# Varying a minibinder against an ArsR family regulator

The target is an ArsR family transcriptional regulator, possibly a single domain of it, from a Candidatus Woesearchaeota archaeon.

Target sequence: MLQTRRKEIMGILEKQEMTLKQLAEHFAITPKEISEDLKHISQTIKAGHKKLVQRWAVCNSCGFVFKERKRLSRPTKCPECRSEDISEQKFSIQ

Starting binder: QSLEFLRAIFNSPYFRTMIKEMKKLLREVEDEPGFRPYKERLEELLRIARETESPEELEKALDDLEDLYSDFNEAYERWKRRKAQQ

A model of the two together, with the target as the first chain:
């Protein structure tokens, strides 16, 4: 079950960038469960010369990076410049 | 989530910048009694986050800090609009 889902996630992320919310909706599970799957996938793919690429949410106005923000939802306001123009976190495999 | 992982999140640039911003804006409204509960809640959440040995309690405190930030931003923007109308 988890092994099959993780293989499907890898296949998707090799073809496109996705948010945790998009993956969670696709598999009908929580974003937290997807986050755990991505942790395991990241370890597994190292042997195959592939890398889990993470694009953190970024403020488009000042470039502030929302690194290590715990919530998976889109940030609504930048704590550096207070802009609401924010690109949400995305994942892919390259 | 491990306690070590959650402590790293608390000390991350995101949380430090968010907390710094809230403190800065709370100083701007320090004479407004309606903002006192936000200041008190921030201080309590920071105390919990620094002192707790419970991963569950730390995780909740980090989540509550995000909620506080959201609620504070709404209250602050409302206050700014009222002040601009004077």
């Amino acid at each position: 079950m988890l092994q099959t889902r993780r293989k499907e996630i890898m296949g998707i992320l090799e073809k496109q960038e996705m948010t945790l919310k998009q993956l969670a909706e696709h598999f009908a599970i929580t974003p937290k469960e997807i986050s755990e799957d991505l942790k395991h996938i990241s370890q597994t793919i190292k042997a195959g010369h592939k890398k889990l690429v993470q694009r953190w949410a970024v403020c488009n106005s000042c470039g502030f990076v929302f690194k290590e923000r715990k919530r998976l939802s889109r940030p609504t306001k930048c704590p550096e410049c207070r802009s609401e123009d924010i690109s949400e976190q995305k994942f892919s495999i390259q | 989530q491990s306690l070590e992982f959650l402590r790293a999140i608390f000390n991350s640039p995101y949380f430090r910048t968010m907390i710094k911003e809230m403190k800065k804006l709370l100083r701007e409204v320090e004479d407004e009694p309606g903002f006192r509960p936000y200041k008190e809640r921030l201080e309590e959440l920071l105390r919990i986050a620094r002192e707790t040995e419970s991963p569950e309690e730390l995780e909740k405190a980090l989540d509550d800090l995000e909620d506080l930030y959201s609620d504070f931003n709404e209250a602050y923007e409302r206050w700014k609009r009222r002040k601009a109308q004077q």

Nothing here was measured: every structure and every effect on binding is a computed prediction.

## 1. Glu66 to Gly

With the binder's Glu66 changed to Gly, predicted binding weakens sharply. In helix 4, Glu66 forms a salt bridge with target Arg69 and rests against Arg71. Glycine can do neither and tends to destabilize helices. The variant cannot be docked reliably, so the parent sequence stays.

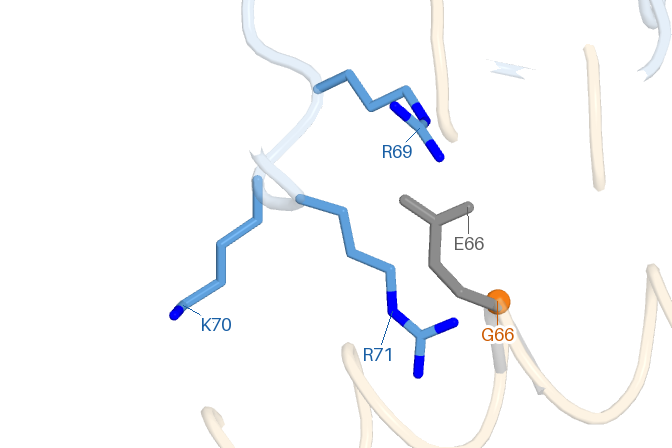
Glu66 (gray) to Gly (orange), laid onto the parent's pose, with target Arg69, Lys70 and Arg71 (blue). The close-ups each come from a single predicted structure, whose polar contacts are dashed; a bond that most other predictions lack is treated as absent in the text.

## 2. Leu25 to Asp

The Leu25 to Asp variant shows greatly reduced predicted binding. Leu25, in helix 2, lies against target Arg82. Although aspartate complements that charge, no dependable pose emerges, suggesting that leucine's nonpolar bulk matters more here.

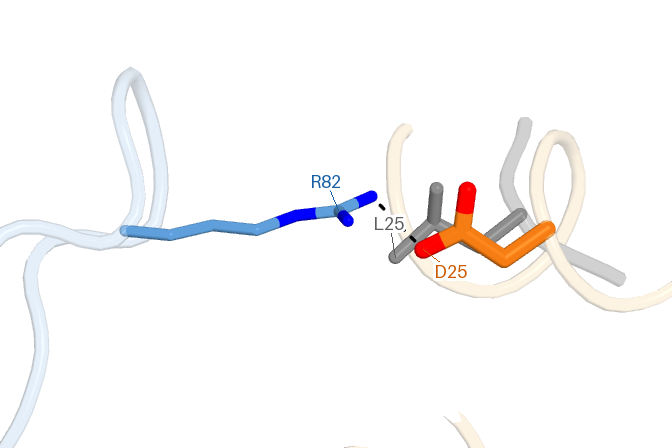
Leu25 to Asp, with target Arg82.

## 3. Glu21 to Gln

The Glu21 to Gln variant's modelled grip is far looser than before, and its placement is uncertain. Glu21, in helix 2, contacts target Pro79 and forms a salt bridge with Arg82. Glutamine is similar in size but neutral, which points to the charge as important.

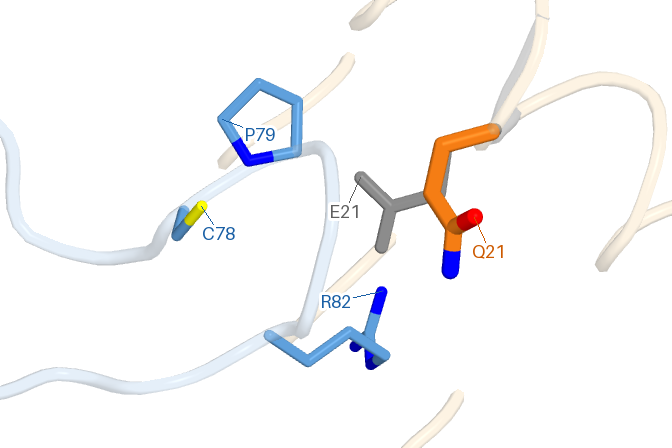
Glu21 to Gln, laid onto the parent's pose, with target Cys78, Pro79 and Arg82.

## 4. Pro13 to Asn and Glu66 to Leu

With Pro13 to Asn and Glu66 to Leu, predicted binding falls steeply, leaving no trustworthy pose. Pro13, in helix 2, only grazes target Phe64. Losing the bridge from position 66 to target Arg69 is a plausible cause, but the two mutations are not separated.

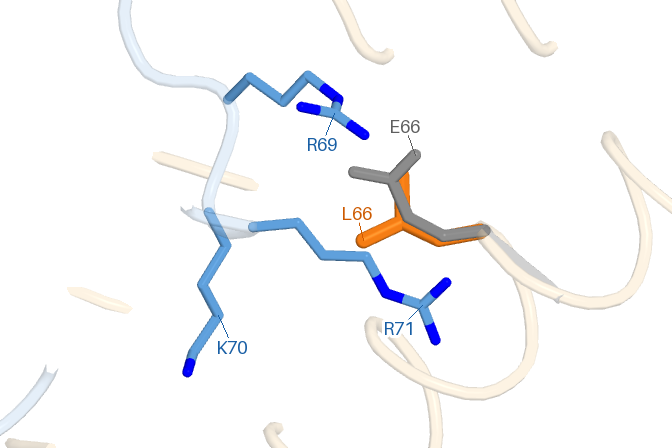
Glu66 to Leu, laid onto the parent's pose, with target Arg69, Lys70 and Arg71.

## 5. Glu77 to Gln

The Glu77 to Gln variant shows much poorer computed binding and no settled pose. The binder's Glu77, in helix 4, pairs with both Lys77 and Arg82 of the target. A neutral amide cannot form those salt bridges, which probably explains the loss.

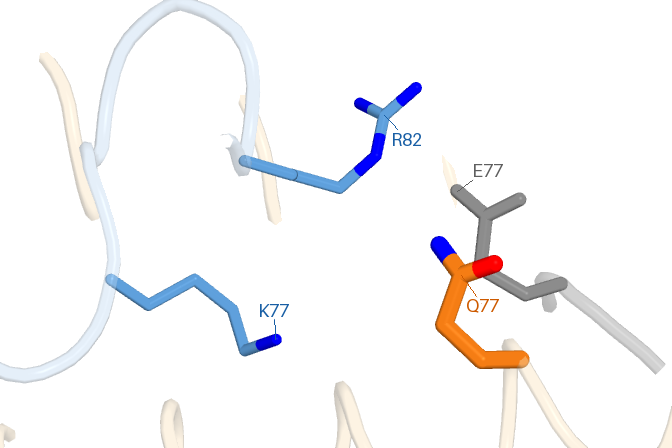
Glu77 to Gln, with target Lys77 and Arg82.

## 6. Met18 to Lys

The Met18 to Lys variant's predicted hold is much looser, with no reliable placement. Met18, in helix 2, merely brushes target Pro79, so its contacts explain little. Lysine may disturb the binder's own packing or repel the target's basic residues.

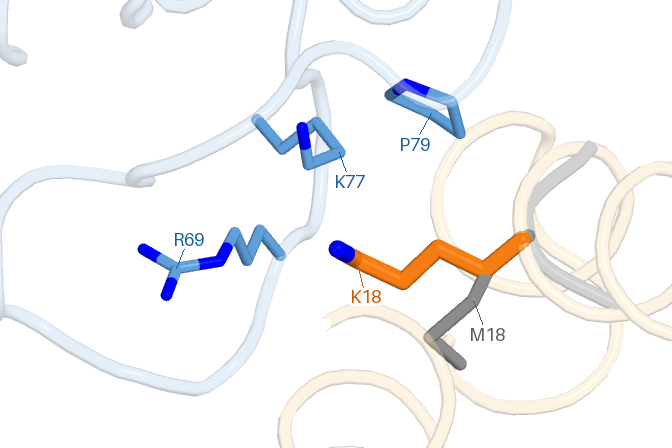
Met18 to Lys, laid onto the parent's pose, with target Arg69, Lys77 and Pro79.

## 7. Tyr69 to His

With Tyr69 to His, modelled binding weakens greatly and the pose becomes uncertain. Tyr69, in helix 4, sits against target Pro79. Aromatic faces pair well with proline, and the smaller, more polar histidine may cover it too poorly.

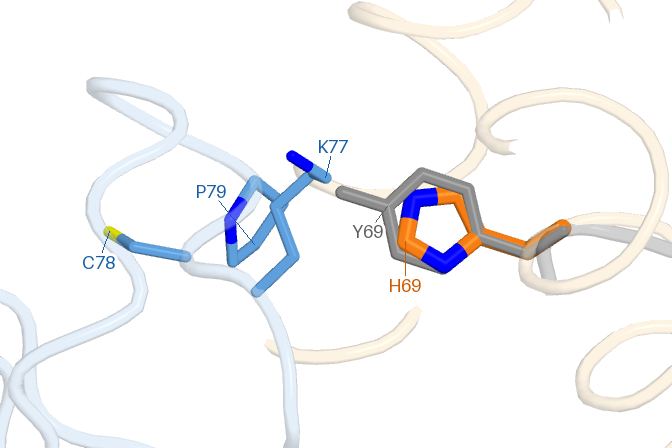
Tyr69 to His, laid onto the parent's pose, with target Lys77, Cys78 and Pro79.

## 8. Pro13 to Glu

The Pro13 to Glu variant shows improved predicted binding and becomes the parent sequence. Where proline only skims target Phe64, glutamate makes fuller contact. Its negative charge may also suit this basic surface, although no salt bridge appears.

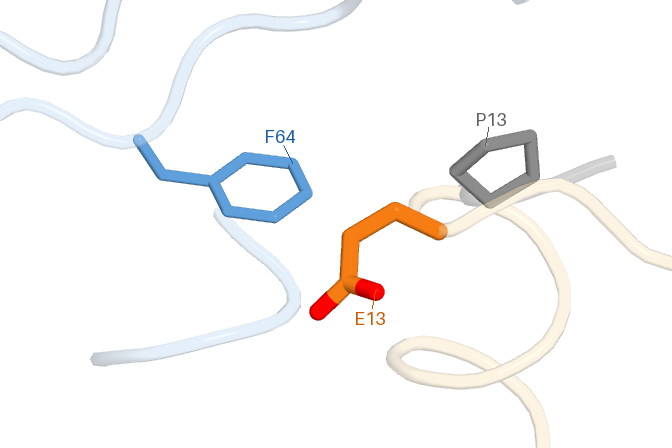
Pro13 to Glu, with target Phe64.

## 9. Ile9 to Asp and Glu59 to Asp

With Ile9 to Asp and Glu59 to Asp, the modelled grip is tighter than before, and both are carried forward. In helix 1, Ile9 touches target Glu68; Asp9 instead lies against Lys70, hydrogen bonds to its backbone and forms a salt bridge with Arg71. In helix 4, position 59 trades its bridge to target Lys70 for bridges to Lys39 and Arg71, plus a backbone hydrogen bond with Arg71.

The binder's Gln1, Phe5 and Phe15 gain contacts with target Ser42, Lys70 and Arg71, respectively, while Leu6, Tyr14 and Asp63 lose some of theirs. The richer network around Arg71 probably helps, but neither mutation can be credited alone.

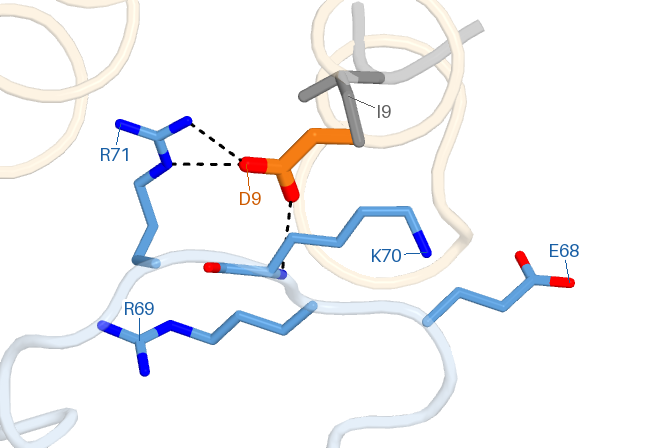
Ile9 to Asp, with target Glu68, Arg69, Lys70 and Arg71.

## 10. Gln1 to Glu and Asp63 to Pro

With Gln1 to Glu and Asp63 to Pro, predicted binding drops sharply. The binder's N-terminal residue loses its hydrogen bond to target Ser42. Pro63 makes a backbone hydrogen bond with target Arg71 in place of a salt bridge, and may strain helix 4. The binder's Asp9 and Phe15 also leave Arg71, and new bridges from Asp9, Glu66 and Asp67 apparently do not compensate. Either mutation could be responsible.

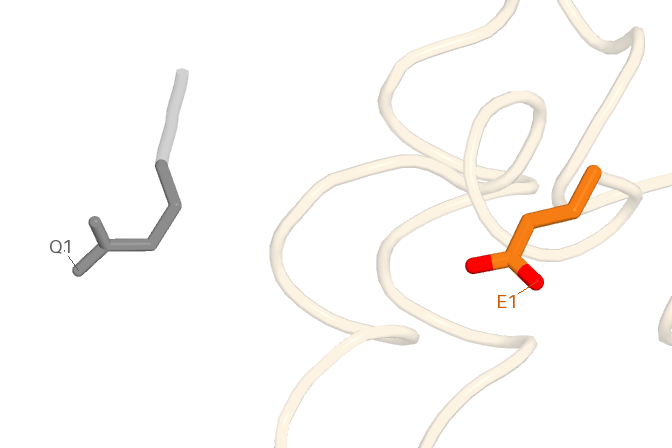
Gln1 to Glu, with the parent binder laid onto the new pose and no target residue close enough to draw.

## 11. Asp59 to Glu and Glu77 to His

The variant with Asp59 to Glu and Glu77 to His shows far weaker computed binding and cannot be placed with confidence. Lengthening Asp59 may upset its bridges to target Lys39 and Arg71, while histidine removes the acid that pairs with target Arg82. Their separate effects are unknown.

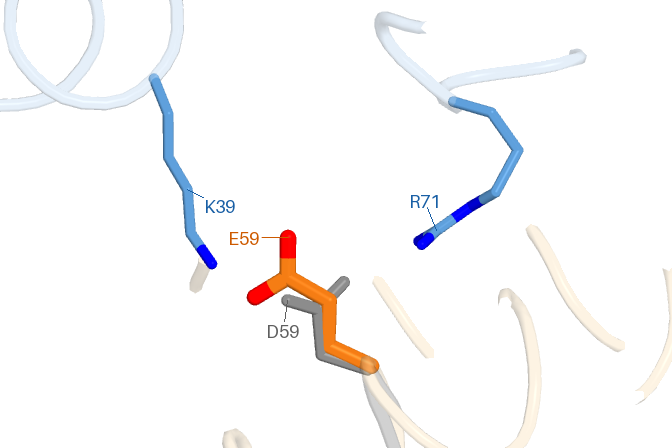
Asp59 to Glu, laid onto the parent's pose, with target Lys39 and Arg71.

## 12. Thr17 to Phe and Leu25 to Gln

With Thr17 to Phe and Leu25 to Gln, the predicted grip is far looser, and the binder shifts. Thr17, in helix 2, nestles against target Phe64, Pro79 and Glu80; Phe17 instead meets Lys77, Cys78, Pro79 and Arg82. Gln25 leaves Arg82 and scarcely reaches Lys77.

The binder's Asp9 loses its hydrogen bond to target Lys70, and Asp63 lands near the like-charged target Glu36. Bulk at 17, polarity at 25 or both may drive the move.

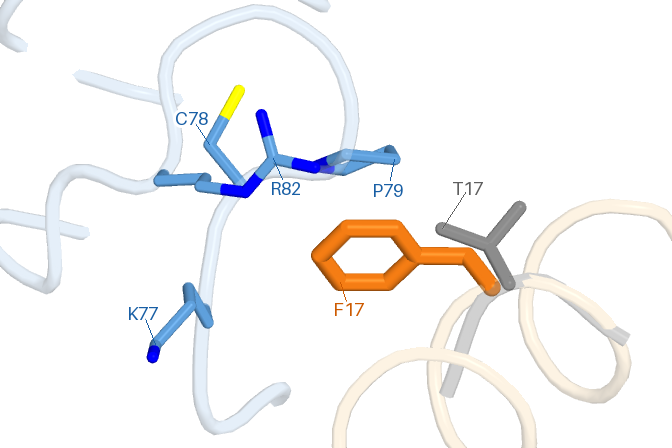
Thr17 to Phe, with the parent binder laid onto the new pose, beside target Lys77, Cys78, Pro79 and Arg82.

## 13. Asp59 to Leu

With Asp59 to Leu, modelled binding weakens greatly. Both salt bridges, to target Lys39 and Arg71, disappear along with the backbone hydrogen bond, leaving only a glancing touch on Arg71. The binder's Gln1, Leu62 and Tyr69 also lose contacts. This single mutation argues that position 59 needs its acid.

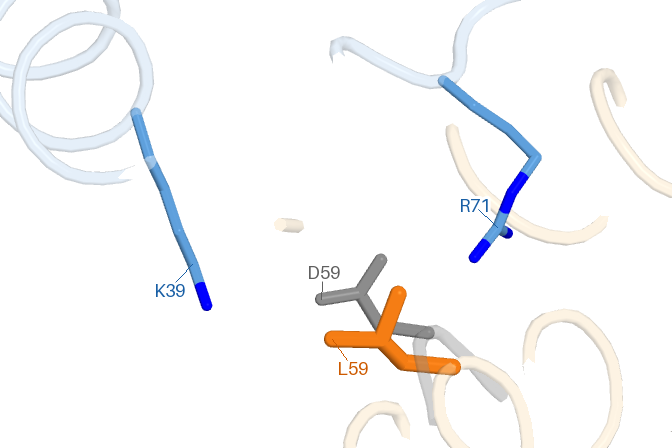
Asp59 to Leu, with target Lys39 and Arg71.

## 14. Tyr69 to Trp

The Tyr69 to Trp variant shows stronger predicted binding and becomes the parent sequence. Tyrosine here contacts target Lys77 and Pro79; tryptophan keeps both and reaches Arg82, although the binder's Asn73 no longer rests against that arginine. Taken with the histidine result, this suggests that the site favors a broad aromatic face.

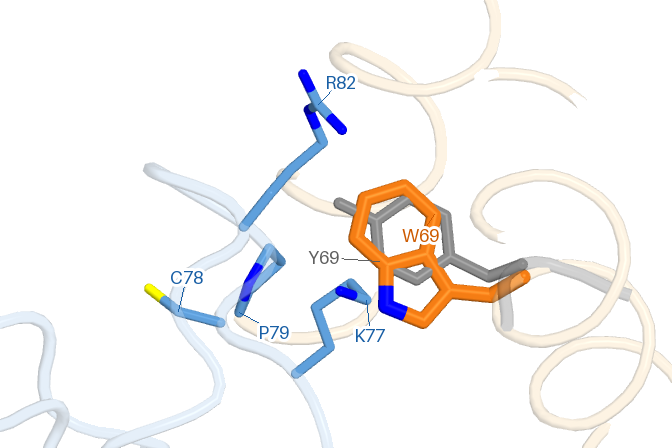
Tyr69 to Trp, with target Lys77, Cys78, Pro79 and Arg82.

## 15. Glu13 to Phe and Tyr14 to Glu

With Glu13 to Phe and Tyr14 to Glu, the computed grip is much looser and the pose is unresolved. In the parent, Glu13 meets target Phe64, and Tyr14 lies across Phe66, Arg69 and Pro79. Removing that ring from a largely nonpolar patch seems costly, though Phe13 may share the blame.

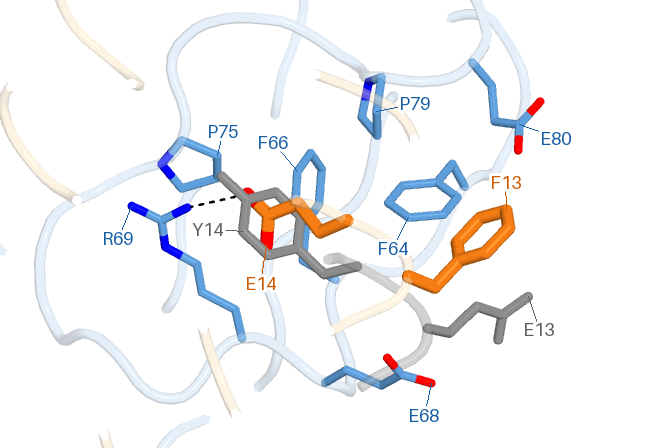
Tyr14 to Glu and Glu13 to Phe, with target Phe64, Phe66, Glu68, Arg69, Pro75, Pro79 and Glu80.

## 16. Glu21 to Asp and Glu66 to His

With Glu21 to Asp and Glu66 to His, predicted binding falls steeply, and no convincing pose remains. Asp21 keeps the charge but may be too short to reach target Arg82. His66 replaces an acid that bridges to target Arg69, touches Arg71 and now hydrogen bonds to Ser73. Either change could account for the result.

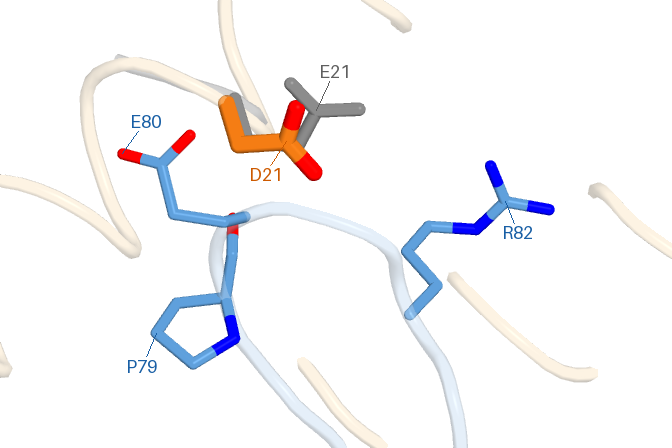
Glu21 to Asp, with target Pro79, Glu80 and Arg82.

## 17. Leu6 to Asp

The Leu6 to Asp variant shows essentially unchanged predicted binding, so the parent stays. Leu6, in helix 1, hardly reaches target Arg71, whereas aspartate forms a salt bridge with it. The bridge may add little because the parent already surrounds that arginine with acids.

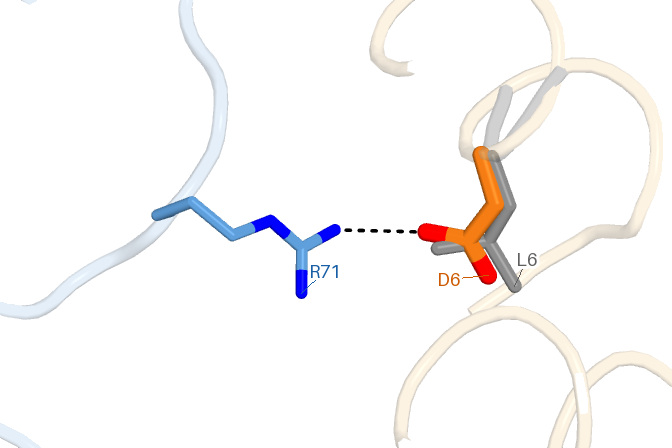
Leu6 to Asp, with target Arg71.

## What this target wants from a binder

The best design is variant 14, carrying Ile9 to Asp, Pro13 to Glu, Glu59 to Asp and Tyr69 to Trp. It is predicted to bind far better than the starting binder, with a confidently modelled interface.

Final binder: QSLEFLRADFNSEYFRTMIKEMKKLLREVEDEPGFRPYKERLEELLRIARETESPEELDKALDDLEDLWSDFNEAYERWKRRKAQQ

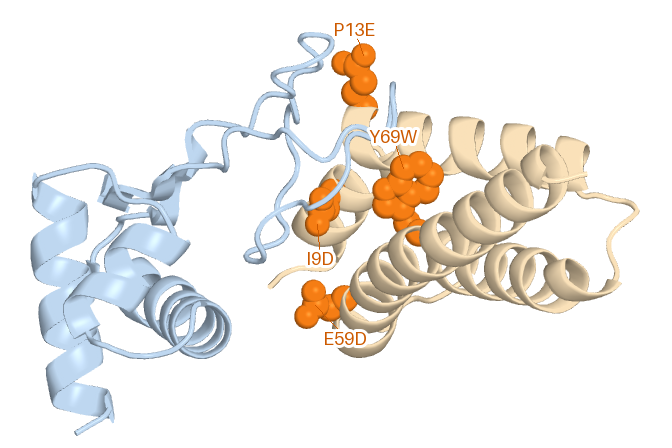
The final complex, with the target pale blue, the binder pale orange and the side chains that differ from the start as orange spheres.

The predictions favor acids placed against the target's basic loop residues: binder Asp9, Asp59 and Asp63 at Arg71, Glu66 at Arg69, and Glu21 and Glu77 at Arg82. Single mutations support the acids at 21, 59, 66 and 77 most directly.

They also favor close packing: a large aromatic at binder position 69 over target Lys77, Pro79 and Arg82, nonpolar Leu25 against Arg82, and Glu13 against Phe64. Binder Tyr14 and a compact Thr17 near target Pro79 look worth keeping, though each was changed only in a pair.

The predictions argue against neutralizing the key acids, shrinking the ring at 69, or putting charge at 18 or 25. Proline within helix 4 is also suspect, and another acid beside the already well-paired target Arg71 brings no clear predicted gain.